# A Helical Minibinder Against Nitrogen Regulatory Protein P-II

The binder covered a surface of nitrogen regulatory protein P-II where helices, loops and the C-terminal tail placed hydrophobic side chains among charged ones. All structures and binding outcomes here were computed rather than measured.

Target sequence: MKLVTAVLPPHRVPDVMRALQSFGVRGVTVTEVQGYTPKRVRVEIYRGAEYRVDLSPRLRLDVLTLDFDAADLVRVIRAAGARGTGGGVVWVTPVEEVVRIRTRERGPDAV

Starting binder, 82 residues: SKKKRKKIRKLRKQIKAIIKKLVRDIPDVKKSRLGYIRRKLKNRRNEEDIDILIHLMKKLLKYAKKLLKEEKKREKKKKKNN

In silico complex, binder last:
């Protein structure tokens, strides 16, 4: 089993979600996160003082998948995520065990 | 491409035939295995990803063929034990 994770600018997520749907994934977990981008500094004004903000919002998408599907899923996410500005990254993590809570299905049967 | 779309239709037909054999011949095939194949078969990506779609459909056919072979072997073993 693998966990495929993508961290993307929020504006790229609709296209990636459509690609995941077409791929036939069973579910996607979405997490709001902050990304550090050292060469992009935004200046915020608060009570007349300037503050530098090095963090920008991102969305993290997590998909549990079969080993068989992981490389294809990375390819699909990359292709859909590349259709614009803002960049992003996708990676794969091995997962030792998956159990579906409602049905107790394990491993391949849980995705 | 009209030729590539014809290839996709042929691959879909082959996968559907395997699903029918699984349902007909293997009464205890796990719902999750059929669900996986059926979800993948419903792929509705547009033509700009057609080469990716052909690749994915070929892989799905390979998975479905392997599943059918494995399930037939299990069914044959069960009948011998009866």
């Amino acid at each position: 089993m693998k966990l495929v994770t993508a961290v993307l600018p929020p504006h790229r997520v609709p296209d990636v979600m459509r690609a995941l749907q077409s791929f036939g994934v069973r579910g996607v977990t979405v997490t709001e996160v902050q990304g550090y981008t050292p060469k992009r500094v935004r200046v915020e004004i608060y009570r007349g003082a300037e503050y530098r903000v090095d963090l920008s919002p991102r969305l993290r998408l997590d998909v549990l998948t079969l080993d068989f599907d992981a490389a294809d899923l990375v390819r699909v996410i990359r292709a859909a995520g590349a259709r614009g500005t803002g960049g992003g990254v996708v990676w794969v993590t091995p997962v030792e065990e998956v159990v579906r809570i409602r049905t107790r299905e394990r491993g391949p049967d849980a995705v | 491409s009209k030729k590539k779309r014809k290839k996709i239709r042929k691959l879909r037909k082959q996968i559907k035939a395997i699903i029918k054999k699984l349902v007909r011949d293997i009464p205890d095939v796990k719902k999750s295995r059929l669900g996986y194949i059926r979800r993948k078969l419903k792929n509705r990506r547009n033509e700009e990803d057609i080469d990716i779609l052909i690749h994915l459909m070929k892989k799905l056919l390979k998975y479905a063929k392997k599943l059918l072979k494995e399930e037939k072997k299990r069914e044959k073993k069960k009948k011998k034990n009866n």

Each variant was built on the template, the best design so far. Residues belong to the binder unless labelled as the target's.

## The polar contacts of helices 2 and 3

The predicted effect of p.Arg39Leu/p.Lys40Phe/p.Glu48Asp/p.Ile52Val was to weaken binding. Arg39 had hydrogen-bonded to the target backbone, while Lys40 and Glu48 had formed salt bridges with target Asp69 and Arg83. Leucine and phenylalanine side chains cannot make such bonds, a plausible cost, although no reliable pose emerged.

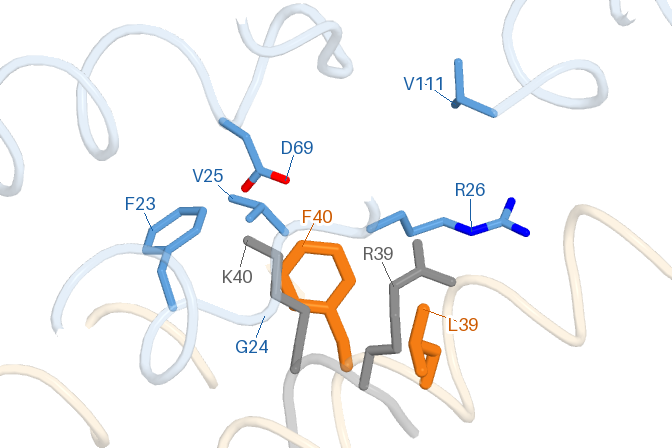
Edits p.Arg39Leu/p.Lys40Phe near target Gly24, Arg26 and Asp69, with old side chains gray, new ones orange and target residues blue. These views use one predicted model apiece and draw its polar contacts as dashes; the text counts only contacts that most of the models share.

As a result of p.Arg33Met/p.Arg45Glu/p.Glu48Asp/p.Leu56Tyr, computed affinity decreased. Methionine could not replace Arg33's salt bridge to target Asp109, and tyrosine may have crowded Leu56's site against target Phe23 and Asp72. The variant's placement was uncertain.

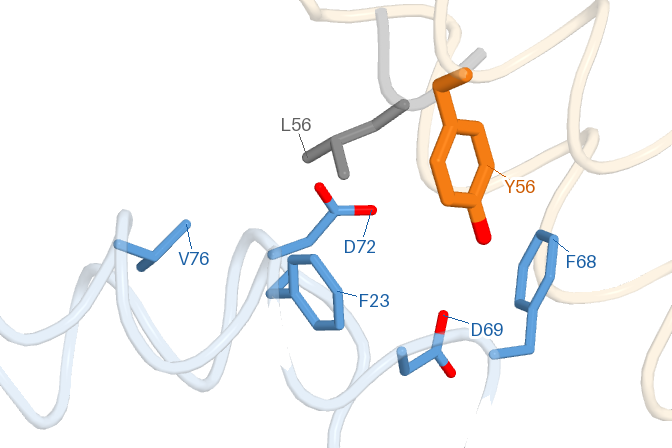
Edit p.Leu56Tyr near target Phe23 and Asp72.

With p.Arg39Pro, affinity was expected to fall. Proline lacks the side chain that had bonded to the backbone of target Gly24 and Val111, and it may also have distorted helix 2. No dependable pose distinguished these explanations.

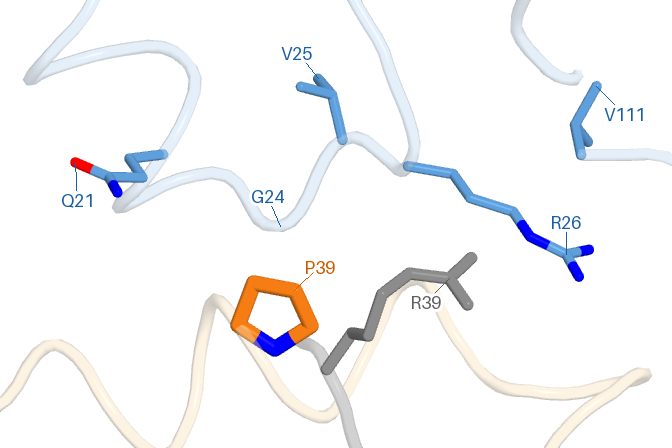
Edit p.Arg39Pro, overlaid on the template's pose, near target Gly24 and Val111.

Engineered into the template, p.Lys30Ile/p.Lys40Leu/p.Glu48Arg/p.His55Asn loosened modelled binding. The edits replaced the salt-bridge partners of target Asp109, Asp69 and Arg83, along with the histidine bonded to target Asp72. Arg48 may also have repelled target Arg83, but the new contacts were unresolved.

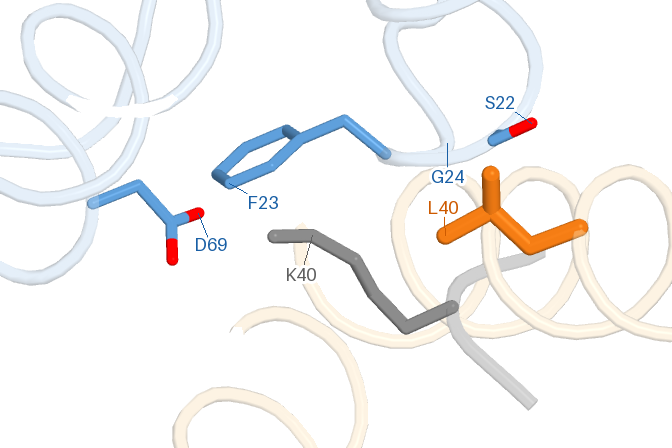
Edit p.Lys40Leu, overlaid on the template's pose, near target Phe23 and Asp69.

The p.Ser32Gly/p.Arg39Lys/p.Lys40Leu/p.Glu48Asp variant was predicted to bind less avidly than the template. Glycine lacked the hydroxyl of Ser32, which had bonded to target Asp109, and the shorter Lys39 and Asp48 may have missed their partners despite conserving charge. No convincing pose was found.

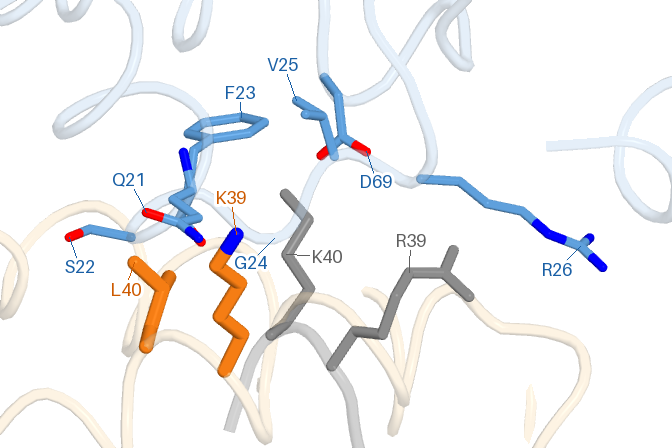
Edits p.Arg39Lys/p.Lys40Leu, overlaid on the template's pose, near target Gly24 and Asp69.

What p.Arg33Gln/p.Lys40Glu/p.Asn43Gln/p.Tyr63Phe did to predicted binding was weaken it. The edits neutralized a partner of target Asp109 and reversed the charge facing target Asp69. Both probably suited these acidic sites poorly, though the binder could not be reliably placed.

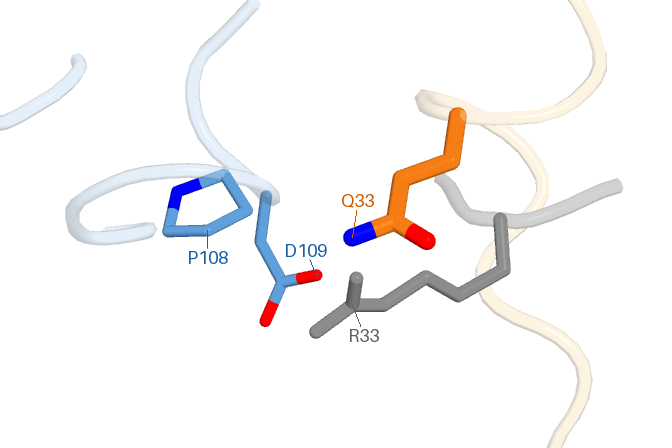
Edit p.Arg33Gln, overlaid on the template's pose, near target Pro108 and Asp109.

## The loops flanking helix 2

As a result of p.Lys30Asn/p.Glu47Phe, computed affinity increased greatly, and the variant became the template. Glu47 had made no steady contact, whereas Phe47 packed against target Ser22, Phe23 and Val76. Salt bridges from positions 30, 33 and 40 disappeared, while Ser32 switched its hydrogen bond to target Glu105 and Lys40 bonded to the backbone of target Gly24. Covering a largely hydrophobic patch probably outweighed the losses, although neither edit was tested alone.

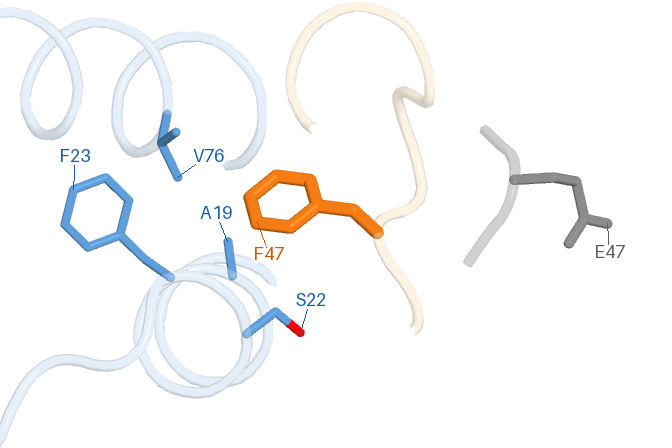
Edit p.Glu47Phe near target Ser22, Phe23 and Val76, with the old binder overlaid on the new pose.

With p.Phe47Leu, affinity was expected to drop sharply. Leucine touched target Ala19 and Ser22 but gave up target Phe23 and Val76, and Asn46 lost its backbone hydrogen bond to target Ser22. Hydrophobicity alone apparently could not replace the ring's reach and flat face.

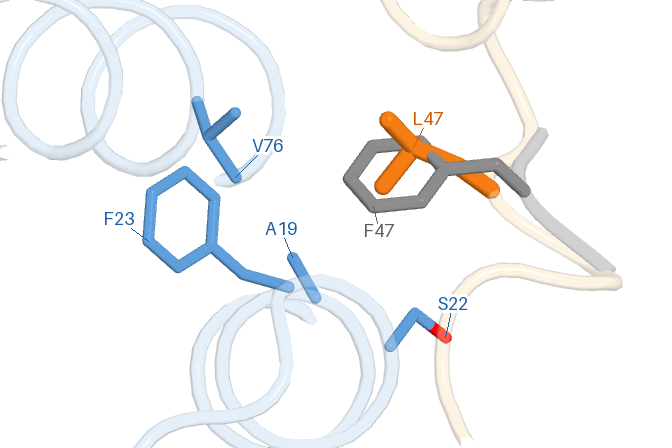
Edit p.Phe47Leu near target Ala19, Ser22, Phe23 and Val76.

## The helical faces and their connecting loop

Engineered into the template, p.Ile18Val/p.Asn43Ser/p.Lys59Met/p.Glu75Asp tightened modelled binding, and all four edits were carried forward. Met59 kept the packing against target Phe68 but gave up lysine's hydrogen bond there and its salt bridge to target Asp72. Ser43 only grazed target Gly24, where asparagine had packed, and positions 18 and 75 made no steady contact. Methionine may have suited the aromatic ring better, but its contribution was not isolated.

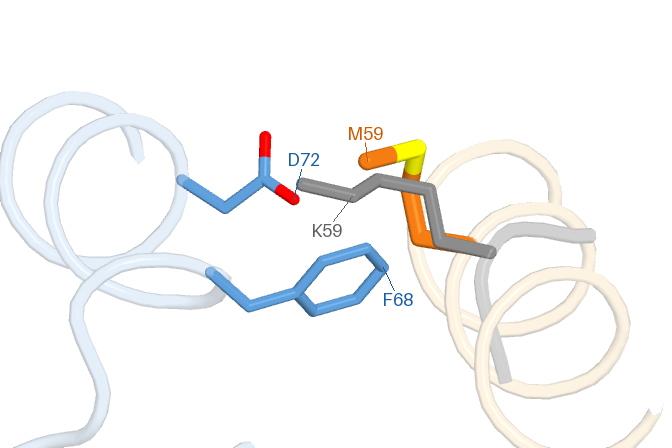
Edit p.Lys59Met near target Phe68 and Asp72.

The p.Arg33Glu/p.Arg44Lys/p.Asn46Arg/p.Glu48Val variant was predicted to bind far less avidly than the template. Arg44 had bonded to the backbone of target Phe23, and Glu48 had paired with target Arg83. Disturbing these contacts while placing an acid near target Asp109 may explain why no credible pose emerged.

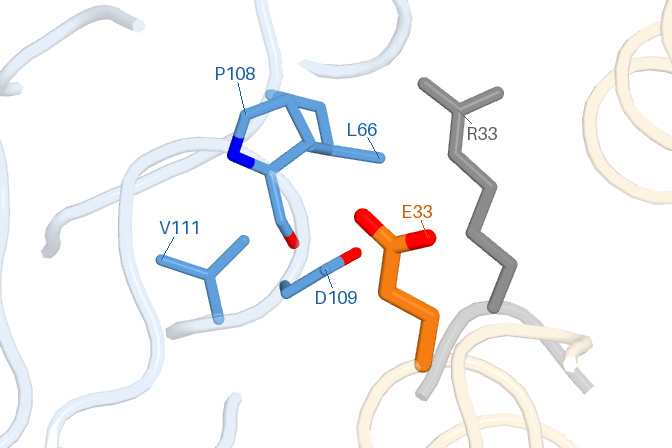
Edit p.Arg33Glu, overlaid on the template's pose, near target Pro108 and Asp109.

The predicted effect of p.Lys40Met was to strengthen binding, and the edit joined the template. Methionine retained the packing against target Phe23 and Gly24, although hydrogen bonds from positions 40 and 39 to the backbone of target Gly24 and Val111, respectively, were lost. A neutral chain probably covered this surface without the cost of stripping water from a charge.

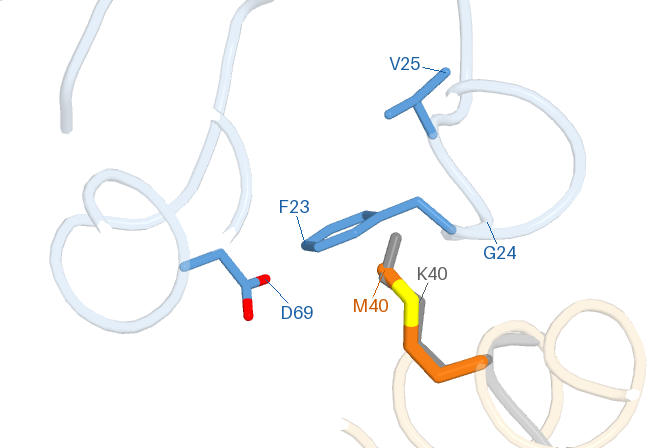
Edit p.Lys40Met near target Phe23 and Gly24.

As a result of p.Asn30Asp/p.Met40Lys/p.Arg44Phe/p.Phe47Glu, computed affinity fell steeply. Charges replaced Met40 and Phe47, both of which had rested on target Phe23. Phe44 could not reproduce arginine's side-chain bonds to target Asp69 and the backbone of target Phe23. With no trustworthy pose, the loss could not be apportioned.

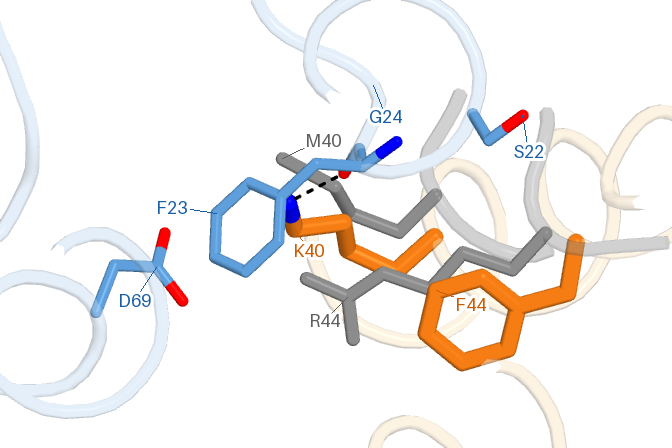
Edits p.Met40Lys/p.Arg44Phe near target Phe23, Gly24 and Asp69.

With p.Arg39Met/p.Glu48Tyr/p.Leu56Phe/p.Tyr63Glu, affinity was expected to decrease greatly. The edits removed polar partners of target Gly24 and Arg83, added bulk beside target Phe23, and put an acid where Tyr63 had covered target Leu66 and Phe68. Any of these could have mattered, and the binding geometry remained uncertain.

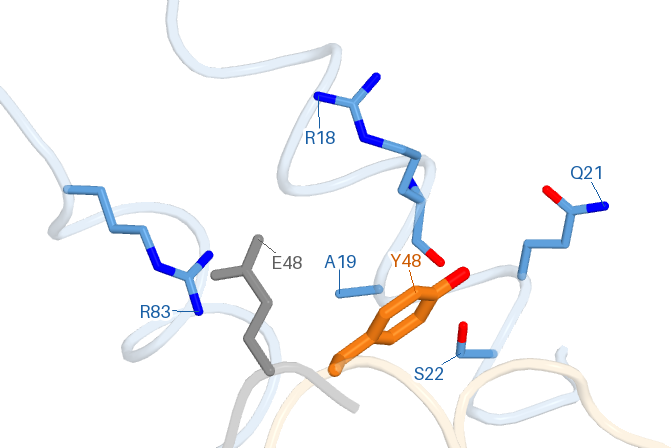
Edit p.Glu48Tyr, overlaid on the template's pose, near target Arg83.

Engineered into the template, p.Phe47Ala/p.Glu48Asp loosened modelled binding. Neither new residue held a steady contact, and Asn46 again lost its bond to target Ser22. Alanine was presumably too small to cover target Phe23 and Val76, and aspartate too short to reach target Arg83.

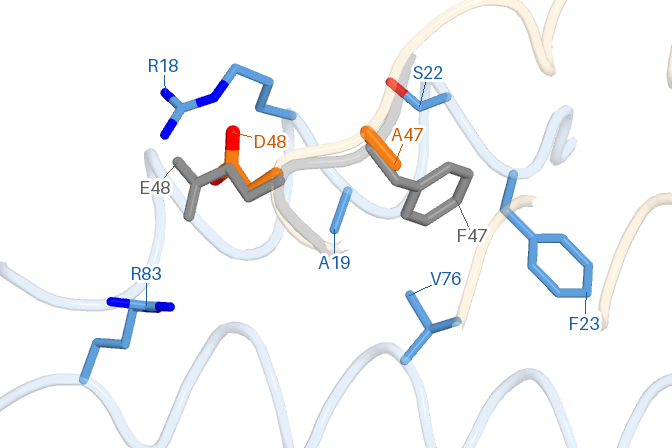
Edits p.Phe47Ala/p.Glu48Asp near target Phe23, Val76 and Arg83.

The p.Asn46Arg variant was predicted to bind about as well as the template and was not adopted. Both residues bonded to target Ser22 through their own backbone, which probably explained the tolerance for a different side chain.

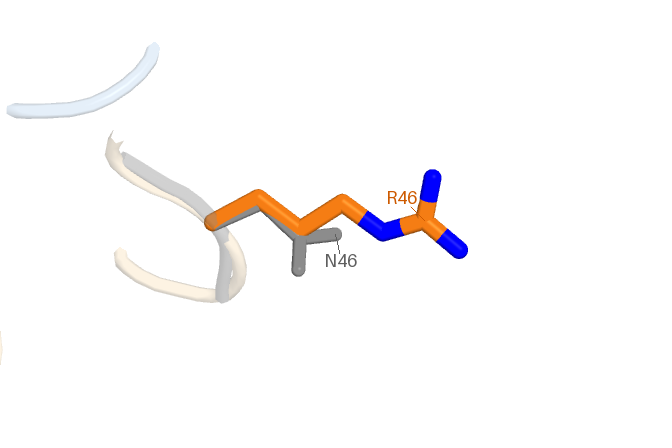
Edit p.Asn46Arg, with no target residue close enough to be drawn.

## The helices over target Leu66, Phe68 and Asp72

What p.Tyr36Ile did to predicted binding was weaken it severely. Isoleucine still touched target Leu66 but lost tyrosine's packing and hydrogen bond with target Asp69, while Met40 came away from target Phe23 and Gly24. Tyrosine thus seemed to span nonpolar and acidic neighbours while supporting the packing one helical turn away.

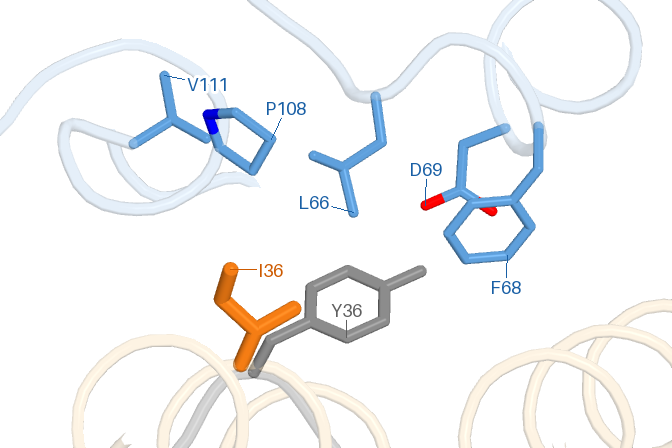
Edit p.Tyr36Ile near target Leu66 and Asp69.

As a result of p.Lys31Ser/p.Arg33Glu/p.Ile52Leu/p.Met59Lys, computed affinity dropped sharply. In this template, Arg33 had paired with target Asp109 and bonded to the backbone of target Pro108 and Val111. Glu33 kept none of this, plausibly through charge repulsion, and Asn46, Glu48 and Tyr63 also lost contacts. Lys59 regained its salt bridge to target Asp72, which evidently did not compensate.

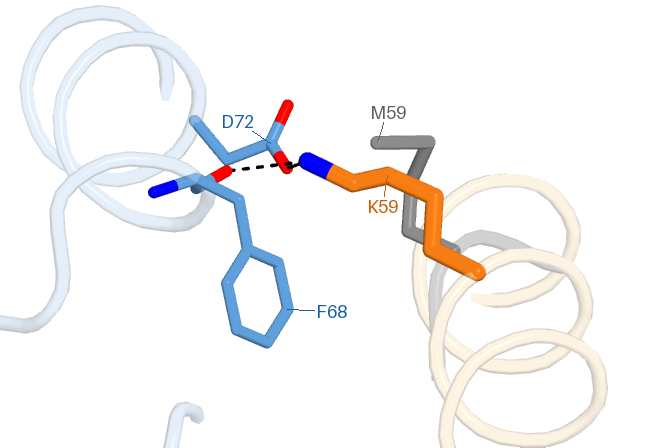
Edit p.Met59Lys near target Phe68 and Asp72.

With p.Ser43Thr/p.His55Glu, affinity was expected to fall greatly. Thr43 packed against target Gly24, while Glu55 lay against target Arg75 and lost histidine's hydrogen bond to target Asp72. Tyr36 and Leu56 gained contacts, but Met40, Arg44 and Met59 lost others. An acid near target Asp72, or threonine's extra branch, may have shifted the fit.

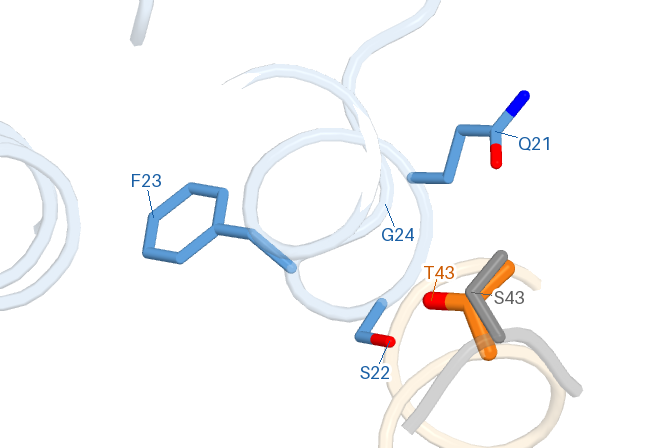
Edit p.Ser43Thr near target Ser22 and Gly24.

## The whole interface

The best design carried p.Ile18Val/p.Lys30Asn/p.Lys40Met/p.Asn43Ser/p.Glu47Phe/p.Lys59Met/p.Glu75Asp. It was predicted to bind far better than the starting binder, with a confidently modelled interface.

Final binder: SKKKRKKIRKLRKQIKAVIKKLVRDIPDVNKSRLGYIRRMLKSRRNFEDIDILIHLMKMLLKYAKKLLKEEKKRDKKKKKNN

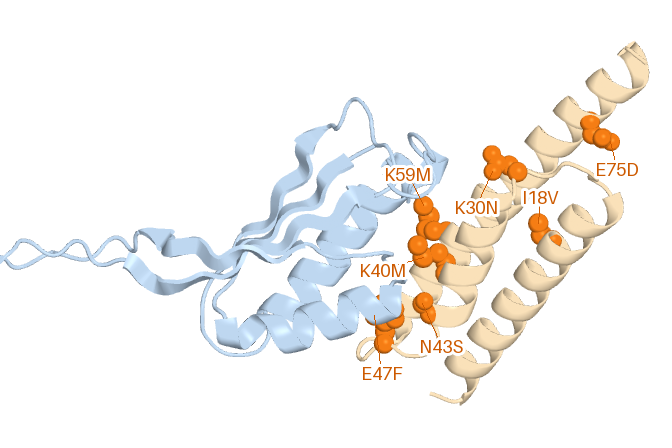
The final complex, with the target pale blue, the binder pale orange and side chains that differ from the start as orange spheres.

The predictions favored hydrophobic cover for target Phe23, Val76 and Phe68. Single edits supported phenylalanine at 47, methionine at 40 and tyrosine at 36, the last spanning target Leu66 and Asp69. Leu56, Met59 and Tyr63 completed the packing, though they were tested only in combination.

Also on combined evidence, the predictions favored keeping the surrounding polar partners: Arg33 for target Asp109, Arg39 for the backbone of target Gly24, Arg44 for target Asp69, Glu48 for target Arg83 and His55 for target Asp72. Position 46 tolerated arginine. The changes to avoid were smaller aliphatic residues at 36 or 47, charges at 40 or 47, proline at 39 and, probably, acids facing the target's aspartates.